# Fitting a helical minibinder to dihydroneopterin aldolase

How does a small protein hold on to a surface where greasy and charged side chains lie side by side? This site on dihydroneopterin aldolase from Prochlorococcus is mostly helical, with leucines set among lysines, glutamates and polar amides, and loops at its edges. A binder has to cover the nonpolar parts without stranding polar groups that would otherwise be in water.

Target sequence: MNYFLNSNAIHIKDINLWAHVGVLESERINGQDFVLDISFWLDLDESSKLDRLDKSIDYCEAIKAVQKLSYEIKCLTIEYFSDQILNLLESLYGQVPICILLKKCSPPIKGFTGSVLIEKKRNFSSLNN

Starting binder sequence: GEEEKFLKEKEENIKKFKNEEARKKLEKILKLFEKFIETGDDDDYLEFIIEFAQFRDEAERKGDGEAYLKISKKVKKVSYVILFLN

The structures and binding effects described here all come from computation, and experiments could give different answers.

The 86-residue binder meets the target with its third and fourth helices. Every edit is in the binder, and each variant is compared with the parent, the best design up to that point.

## A53I

Binder Ala53, in helix 3, rests against target Asn87 and Leu88. What happens when it becomes isoleucine?

A53I is predicted to diminish binding sharply, and no reliable bound structure emerges. Alanine probably sits where the helices approach closely, leaving too little room for a branched side chain.

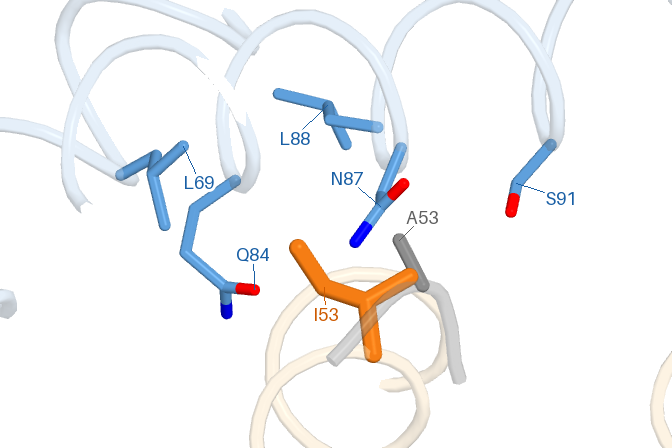
A53I near target Asn87 and Leu88, with the old side chain gray, the new one orange and target residues blue. Each close-up shows one of several predicted models, with close polar atoms joined by dashes; a bond that most other predictions lack is treated as absent in the text.

## I49V + R56V

In helix 3, binder Ile49 touches target Leu88, Ser91 and Leu92, while binder Arg56 forms a salt bridge with target Glu90 near the like-charged Arg122. How do valines fare at both positions?

Predicted binding falls steeply, and the binder's placement becomes uncertain. Shortening the isoleucine could leave a gap, and valine cannot form a salt bridge, but this pair does not reveal which matters more.

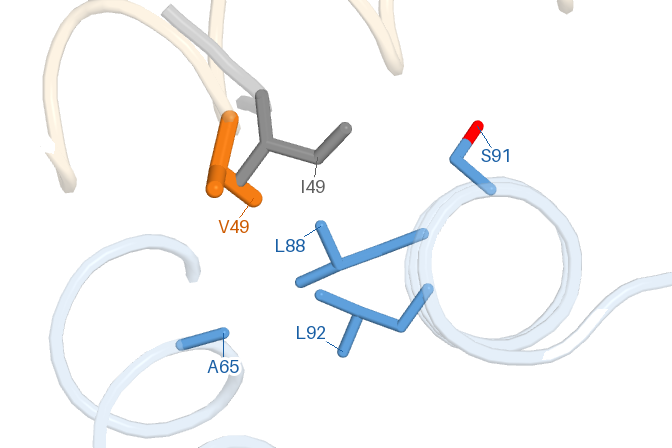
I49V beside target Leu88, Ser91 and Leu92, with the variant overlaid on the parent's pose.

## K8E

Binder Lys8, in helix 1, has no lasting contact with the target. Does reversing its charge matter?

Predicted binding is essentially unchanged, and the parent stays. Glutamate makes no steady contact either, so the position is probably too remote to count.

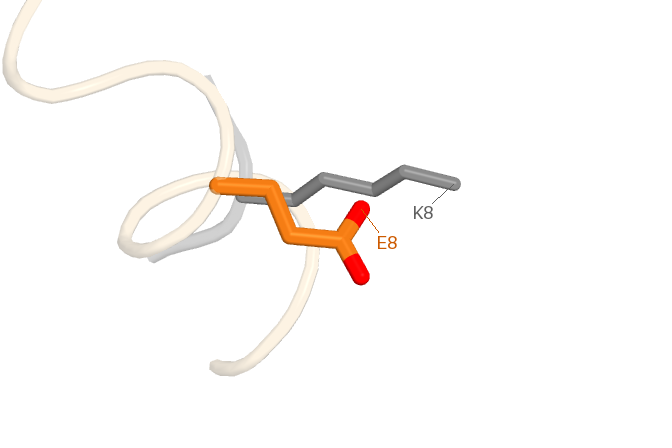
K8E, with no target residue near enough to draw.

## R56Y

Binder Arg56 lies between attraction to target Glu90 and repulsion from target Arg122. What does an uncharged tyrosine do here?

This edit is predicted to diminish binding greatly, leaving no trustworthy pose. The salt bridge seems to be worth more than the repulsion costs, although a rigid ring may also fit poorly.

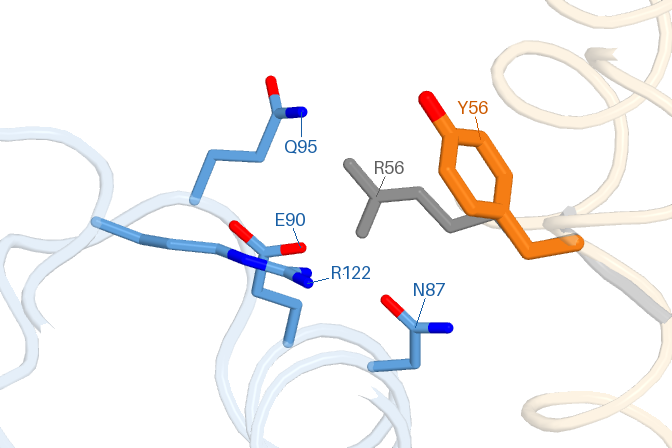
R56Y among target Asn87, Glu90 and Arg122.

## I49M

Binder Ile49 nestles against target Leu88, Ser91 and Leu92. How does methionine, also nonpolar, compare?

A large drop in binding is predicted, and the complex cannot be modelled with confidence. Greasiness alone appears insufficient: isoleucine's compact, branched shape may fill this spot in a way that a flexible, unbranched chain does not.

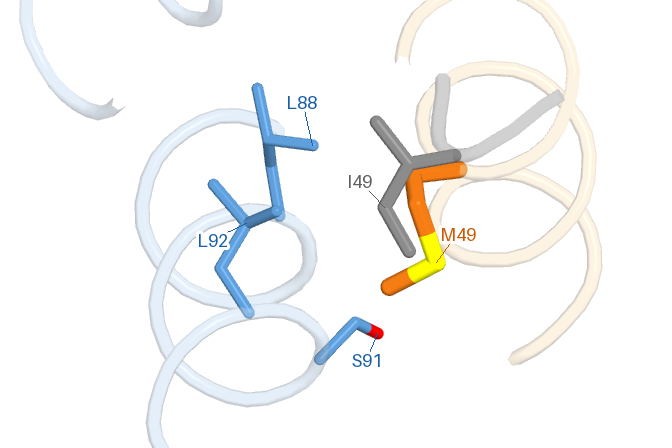
I49M next to target Leu88, Ser91 and Leu92.

## L46E

Binder Leu46, in helix 3, lies against target Ala65 and Lys68. What follows from placing glutamate beside that lysine?

L46E is predicted to diminish binding, with no dependable pose. A nearby positive charge does not guarantee a useful salt bridge. Leucine probably covers the alanine and the lysine's hydrocarbon stem, a poor setting for a carboxylate.

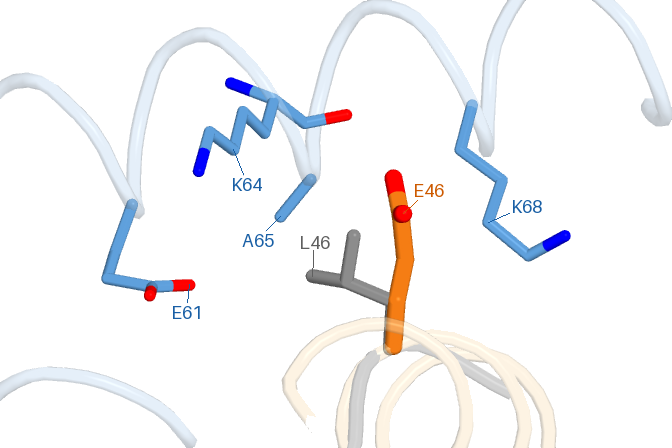
L46E near target Ala65 and Lys68, with the variant superimposed on the parent's pose.

## E47Q + D57I

Binder Glu47 only grazes target Lys68, while binder Asp57, farther along helix 3, hydrogen-bonds to target Gln84 and Asn87. What if both acids are replaced?

Together the edits are predicted to diminish binding severely, and the docking is uncertain. Isoleucine cannot make aspartate's hydrogen bonds, which is a plausible cause, but neither edit is tested alone.

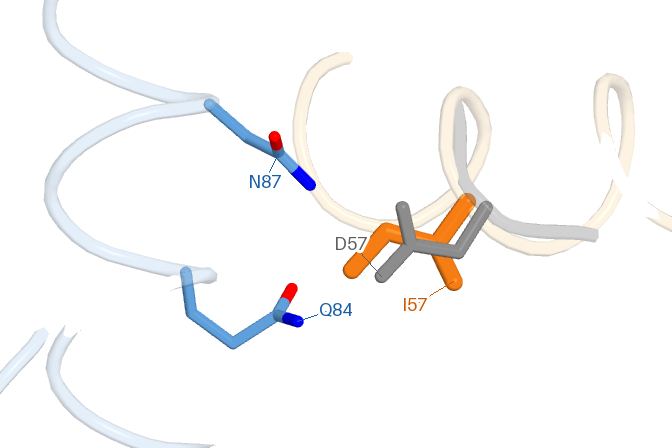
D57I facing target Gln84 and Asn87, with the variant laid over the parent's pose.

## L46Q

Binder Leu46 covers target Ala65 and Lys68. How does glutamine, polar but uncharged, do in its place?

Computed binding is weaker, again without a credible pose. Since both glutamate and its amide fall short, the likely problem is the loss of leucine's nonpolar surface more than charge itself.

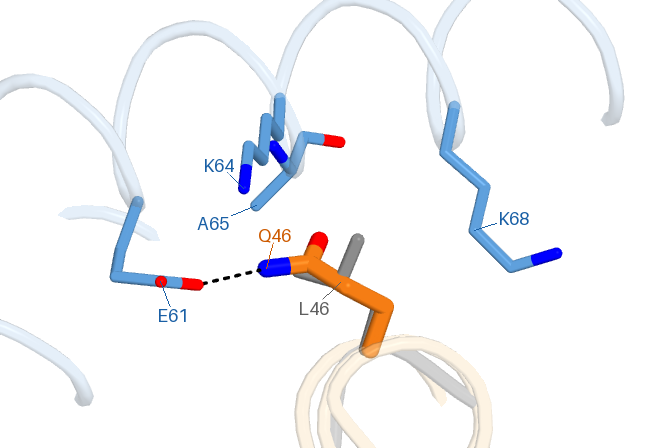
L46Q alongside target Lys64, Ala65 and Lys68.

## Y80F + F84Y

In helix 4, binder Tyr80 touches target Asp54 and hydrogen-bonds to its backbone, while binder Phe84 leans on target Leu53 and Asp58. What comes of moving the hydroxyl from one ring to the other?

The swap is predicted to boost binding greatly, and this variant becomes the parent. Binder Phe80 gives up the backbone bond but now lies against both Leu53 and Asp54 of the target. Binder Tyr84 keeps the old ring's contacts and adds a hydrogen bond to target Asp58. Each ring seems better matched to its surroundings, though the credit belongs to the pair.

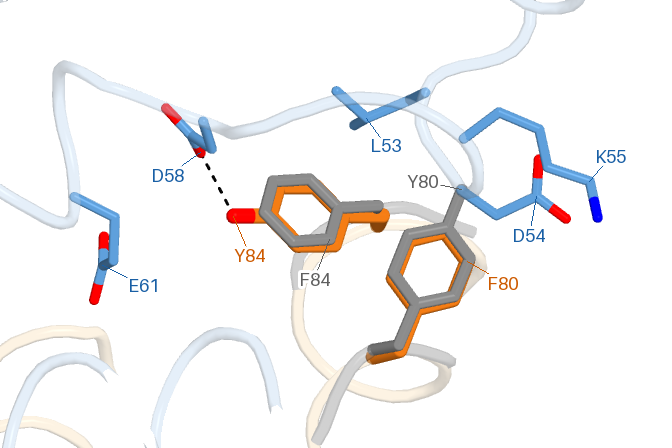
Y80F + F84Y against target Leu53, Asp54 and Asp58.

## E47Y + I50W

Binder Glu47 brushes target Lys68, and binder Ile50, a turn along helix 3, contacts target Lys68, Leu69 and Leu88. What do two aromatic rings do here?

They are predicted to diminish binding heavily, and no convincing complex results. Tryptophan may be too bulky for the space that isoleucine fills, although the tyrosine could also contribute.

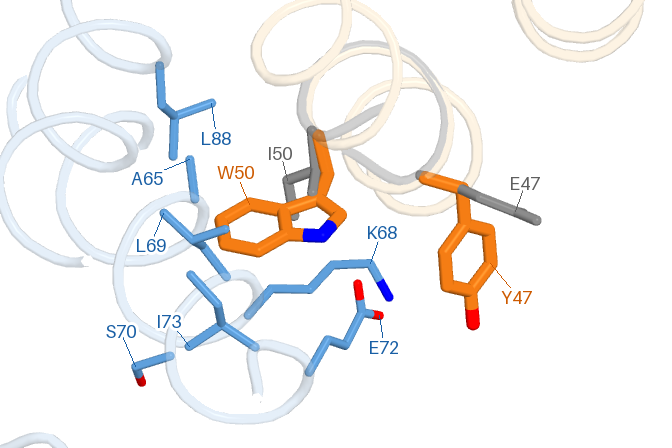
E47Y + I50W near target Lys68, Leu69 and Leu88, with the variant overlaid on the parent's pose.

## E47M

Binder Glu47 makes only glancing contact with target Lys68. Does methionine change anything?

E47M is predicted to diminish binding. Methionine skims the same lysine, so the contacts do not explain the loss. A loose attraction between the opposite charges is one possibility.

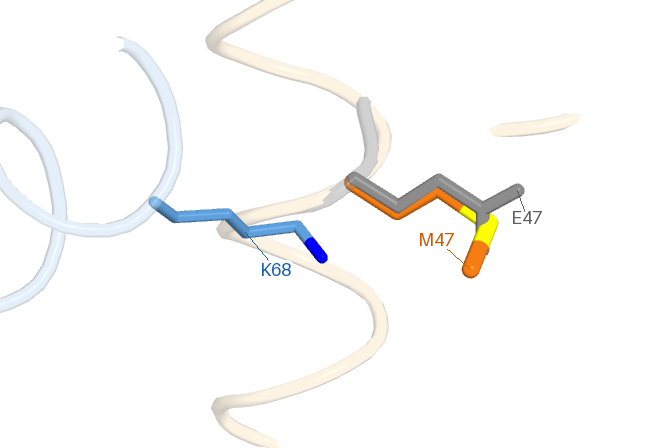
E47M beside target Lys68.

## Q54M

Binder Gln54, in helix 3, just reaches target Leu69, Ile73 and Gln84. What is the effect of methionine at this position?

The edit is predicted to boost binding and is carried into the new parent. Methionine settles onto target Leu69 and Ile73. Its long, nonpolar chain probably suits this greasy patch better than an amide does.

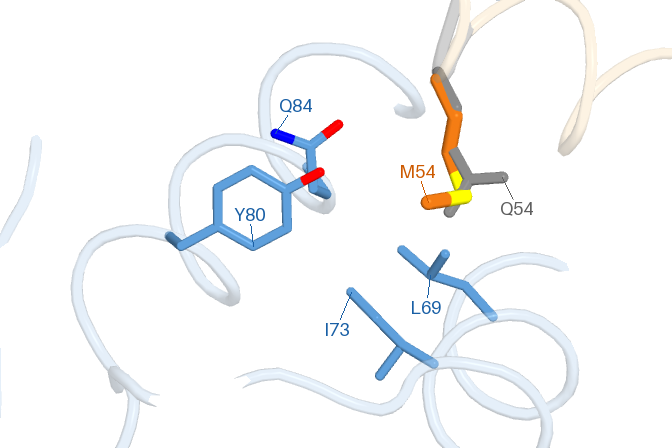
Q54M among target Leu69, Ile73 and Gln84.

## Y45F + L46V

In helix 3, binder Tyr45 now touches target Glu61 and Leu92, and binder Leu46 still covers target Ala65 and Lys68. How does trimming both side chains play out?

Predicted binding drops substantially. Phenylalanine keeps target Leu92 but loses Glu61, while valine touches target Lys64 as well as Ala65 and Lys68. Changes spread elsewhere: the salt bridge to target Lys64 passes from binder Asp42 to Asp43, and binder Ser79 and Leu83 gain contacts. Binder Ile50 loses target Leu88, and binder Tyr84 loses its hydrogen bond to target Asp58. This suggests a shift into a poorer fit, which cannot be pinned on either edit.

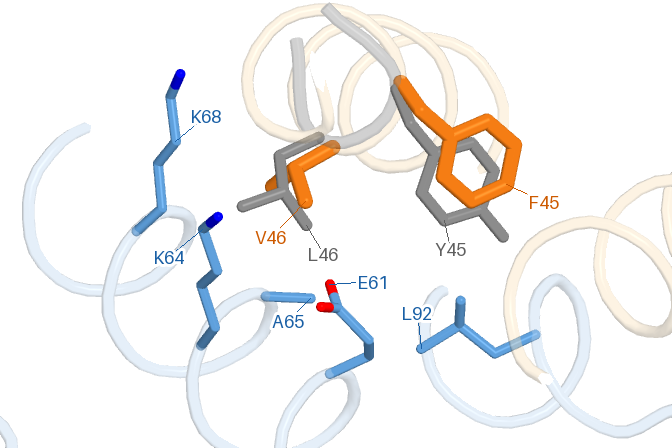
Y45F + L46V near target Glu61, Ala65, Lys68 and Leu92.

## K76R

Binder Lys76, in helix 4, rests on target Tyr93 and Gly94. Does it matter which positive side chain sits here?

Arginine is predicted to boost binding, so K76R joins the parent. It hydrogen-bonds to the backbone of target Glu90 and lies along Ser91, Leu92, Tyr93 and Gly94, although binder Ile50 loses touch with target Leu88. The broad guanidinium group likely suits the end of this target helix, where backbone carbonyls are available.

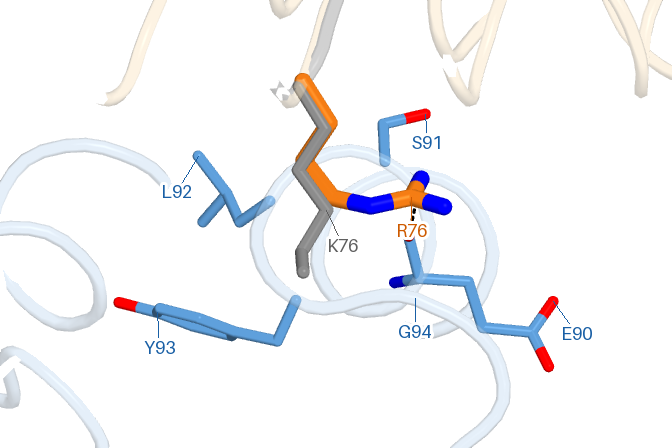
K76R along target Glu90, Ser91, Leu92, Tyr93 and Gly94.

## M54H

Binder Met54 lies on target Leu69 and Ile73. How does histidine compare?

M54H is predicted to diminish binding. Histidine leaves the greasy patch to touch and hydrogen-bond with target Gln84. Binder Arg56 also loses contact with target Asn87, as does binder Tyr84 with target Leu53. The new hydrogen bond apparently cannot repay the lost packing.

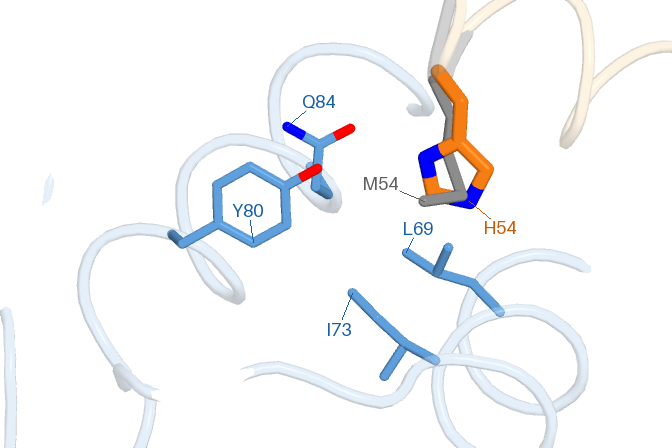
M54H near target Leu69, Ile73 and Gln84.

## I50L + M54V

Binder Ile50 contacts target Lys68 and Leu69, and binder Met54 reaches target Leu69 and Ile73. What happens with leucine and valine, which keep both positions nonpolar?

A major loss of binding is predicted. Leucine retains its predecessor's contacts and adds target Leu88, but valine only skirts target Leu69 and Gln84 and misses Ile73. Valine's short reach is a likely cause, though the leucine's share is unknown.

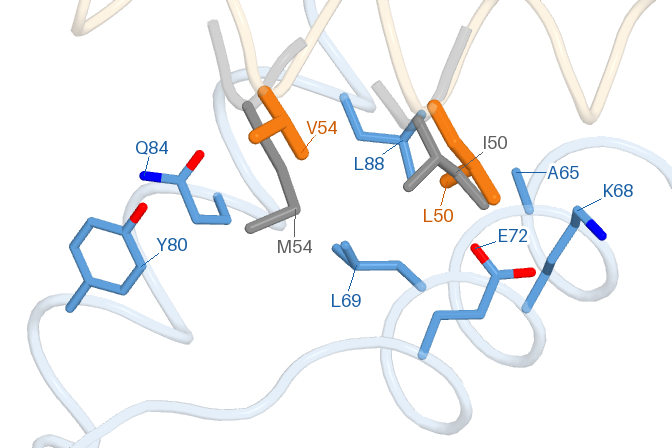
I50L + M54V facing target Lys68, Leu69, Gln84 and Leu88.

## A53S

Binder Ala53 sits against target Asn87 and Leu88. What does adding a hydroxyl do?

Predicted binding holds about level, and the parent keeps alanine. Serine touches the same residues. Set beside A53I, this suggests that small size matters more here than strict nonpolarity.

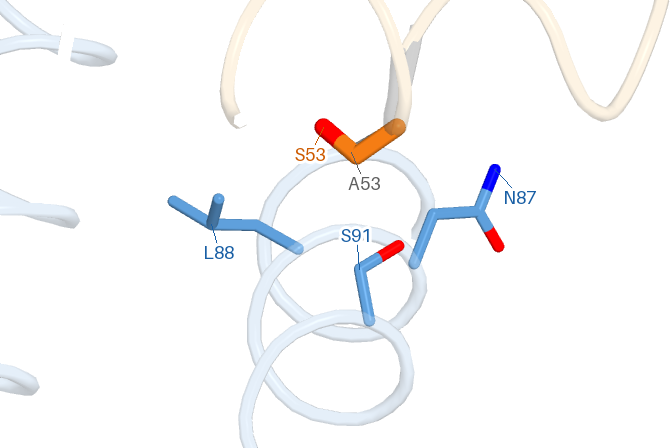
A53S beside target Asn87, Leu88 and Ser91.

## L46N

Binder Leu46 spans target Ala65 and Lys68. How does asparagine, similar in outline, perform?

It is predicted to diminish binding drastically. Asparagine still touches target Ala65 but loses Lys68. As with glutamate and glutamine, a polar end seems a poor substitute for leucine's methyl groups.

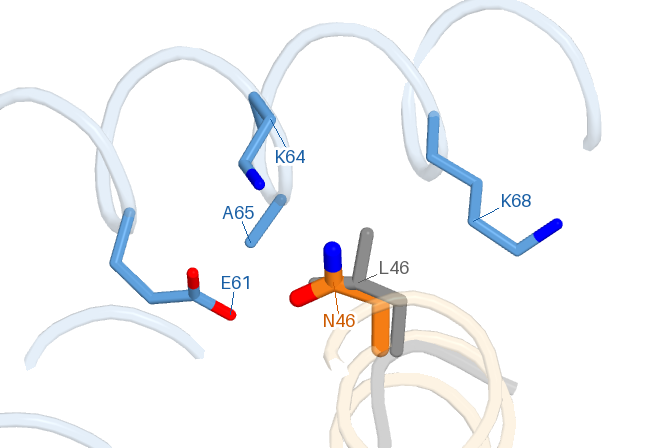
L46N near target Lys64, Ala65 and Lys68.

## What this target wants from a binder

The best design carries Q54M + K76R + Y80F + F84Y. It is predicted to bind far better than the starting design, and its interface is modelled with confidence.

Final binder sequence: GEEEKFLKEKEENIKKFKNEEARKKLEKILKLFEKFIETGDDDDYLEFIIEFAMFRDEAERKGDGEAYLKISKKVRKVSFVILYLN

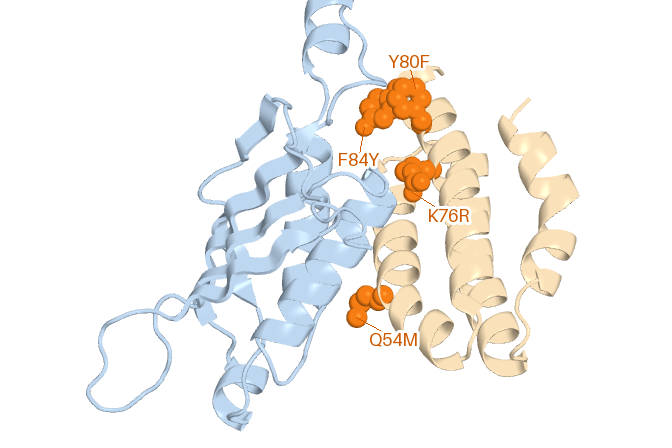
The final complex, with the target pale blue, the binder pale orange and side chains that differ from the start as orange spheres.

Along binder helix 3, the predictions favor closely fitted nonpolar side chains: leucine at 46 over target Ala65 and Lys68, isoleucine at 49 against target Leu88 and Leu92, and methionine at 54 reaching target Leu69 and Ile73. Position 53 does best small, as alanine or serine. Charged residues flank this strip, with binder Arg56 paired to target Glu90 and binder Glu47 preferred over methionine. Binder Tyr45, Ile50 and Asp57 also look worth keeping, though they change only in paired edits.

On helix 4, the predictions favor arginine at 76 for the backbone of target Glu90, and Phe80 together with Tyr84 for the target loop bearing Leu53, Asp54 and Asp58. Binder Asp42 and Tyr68 supply polar links to target Lys64 and Ser91 respectively, but are untested.

The predictions argue against polar residues at binder position 46, methionine at 49, bulk at 53, giving up the salt bridge at 56, and trading the packing at 54 for a hydrogen bond.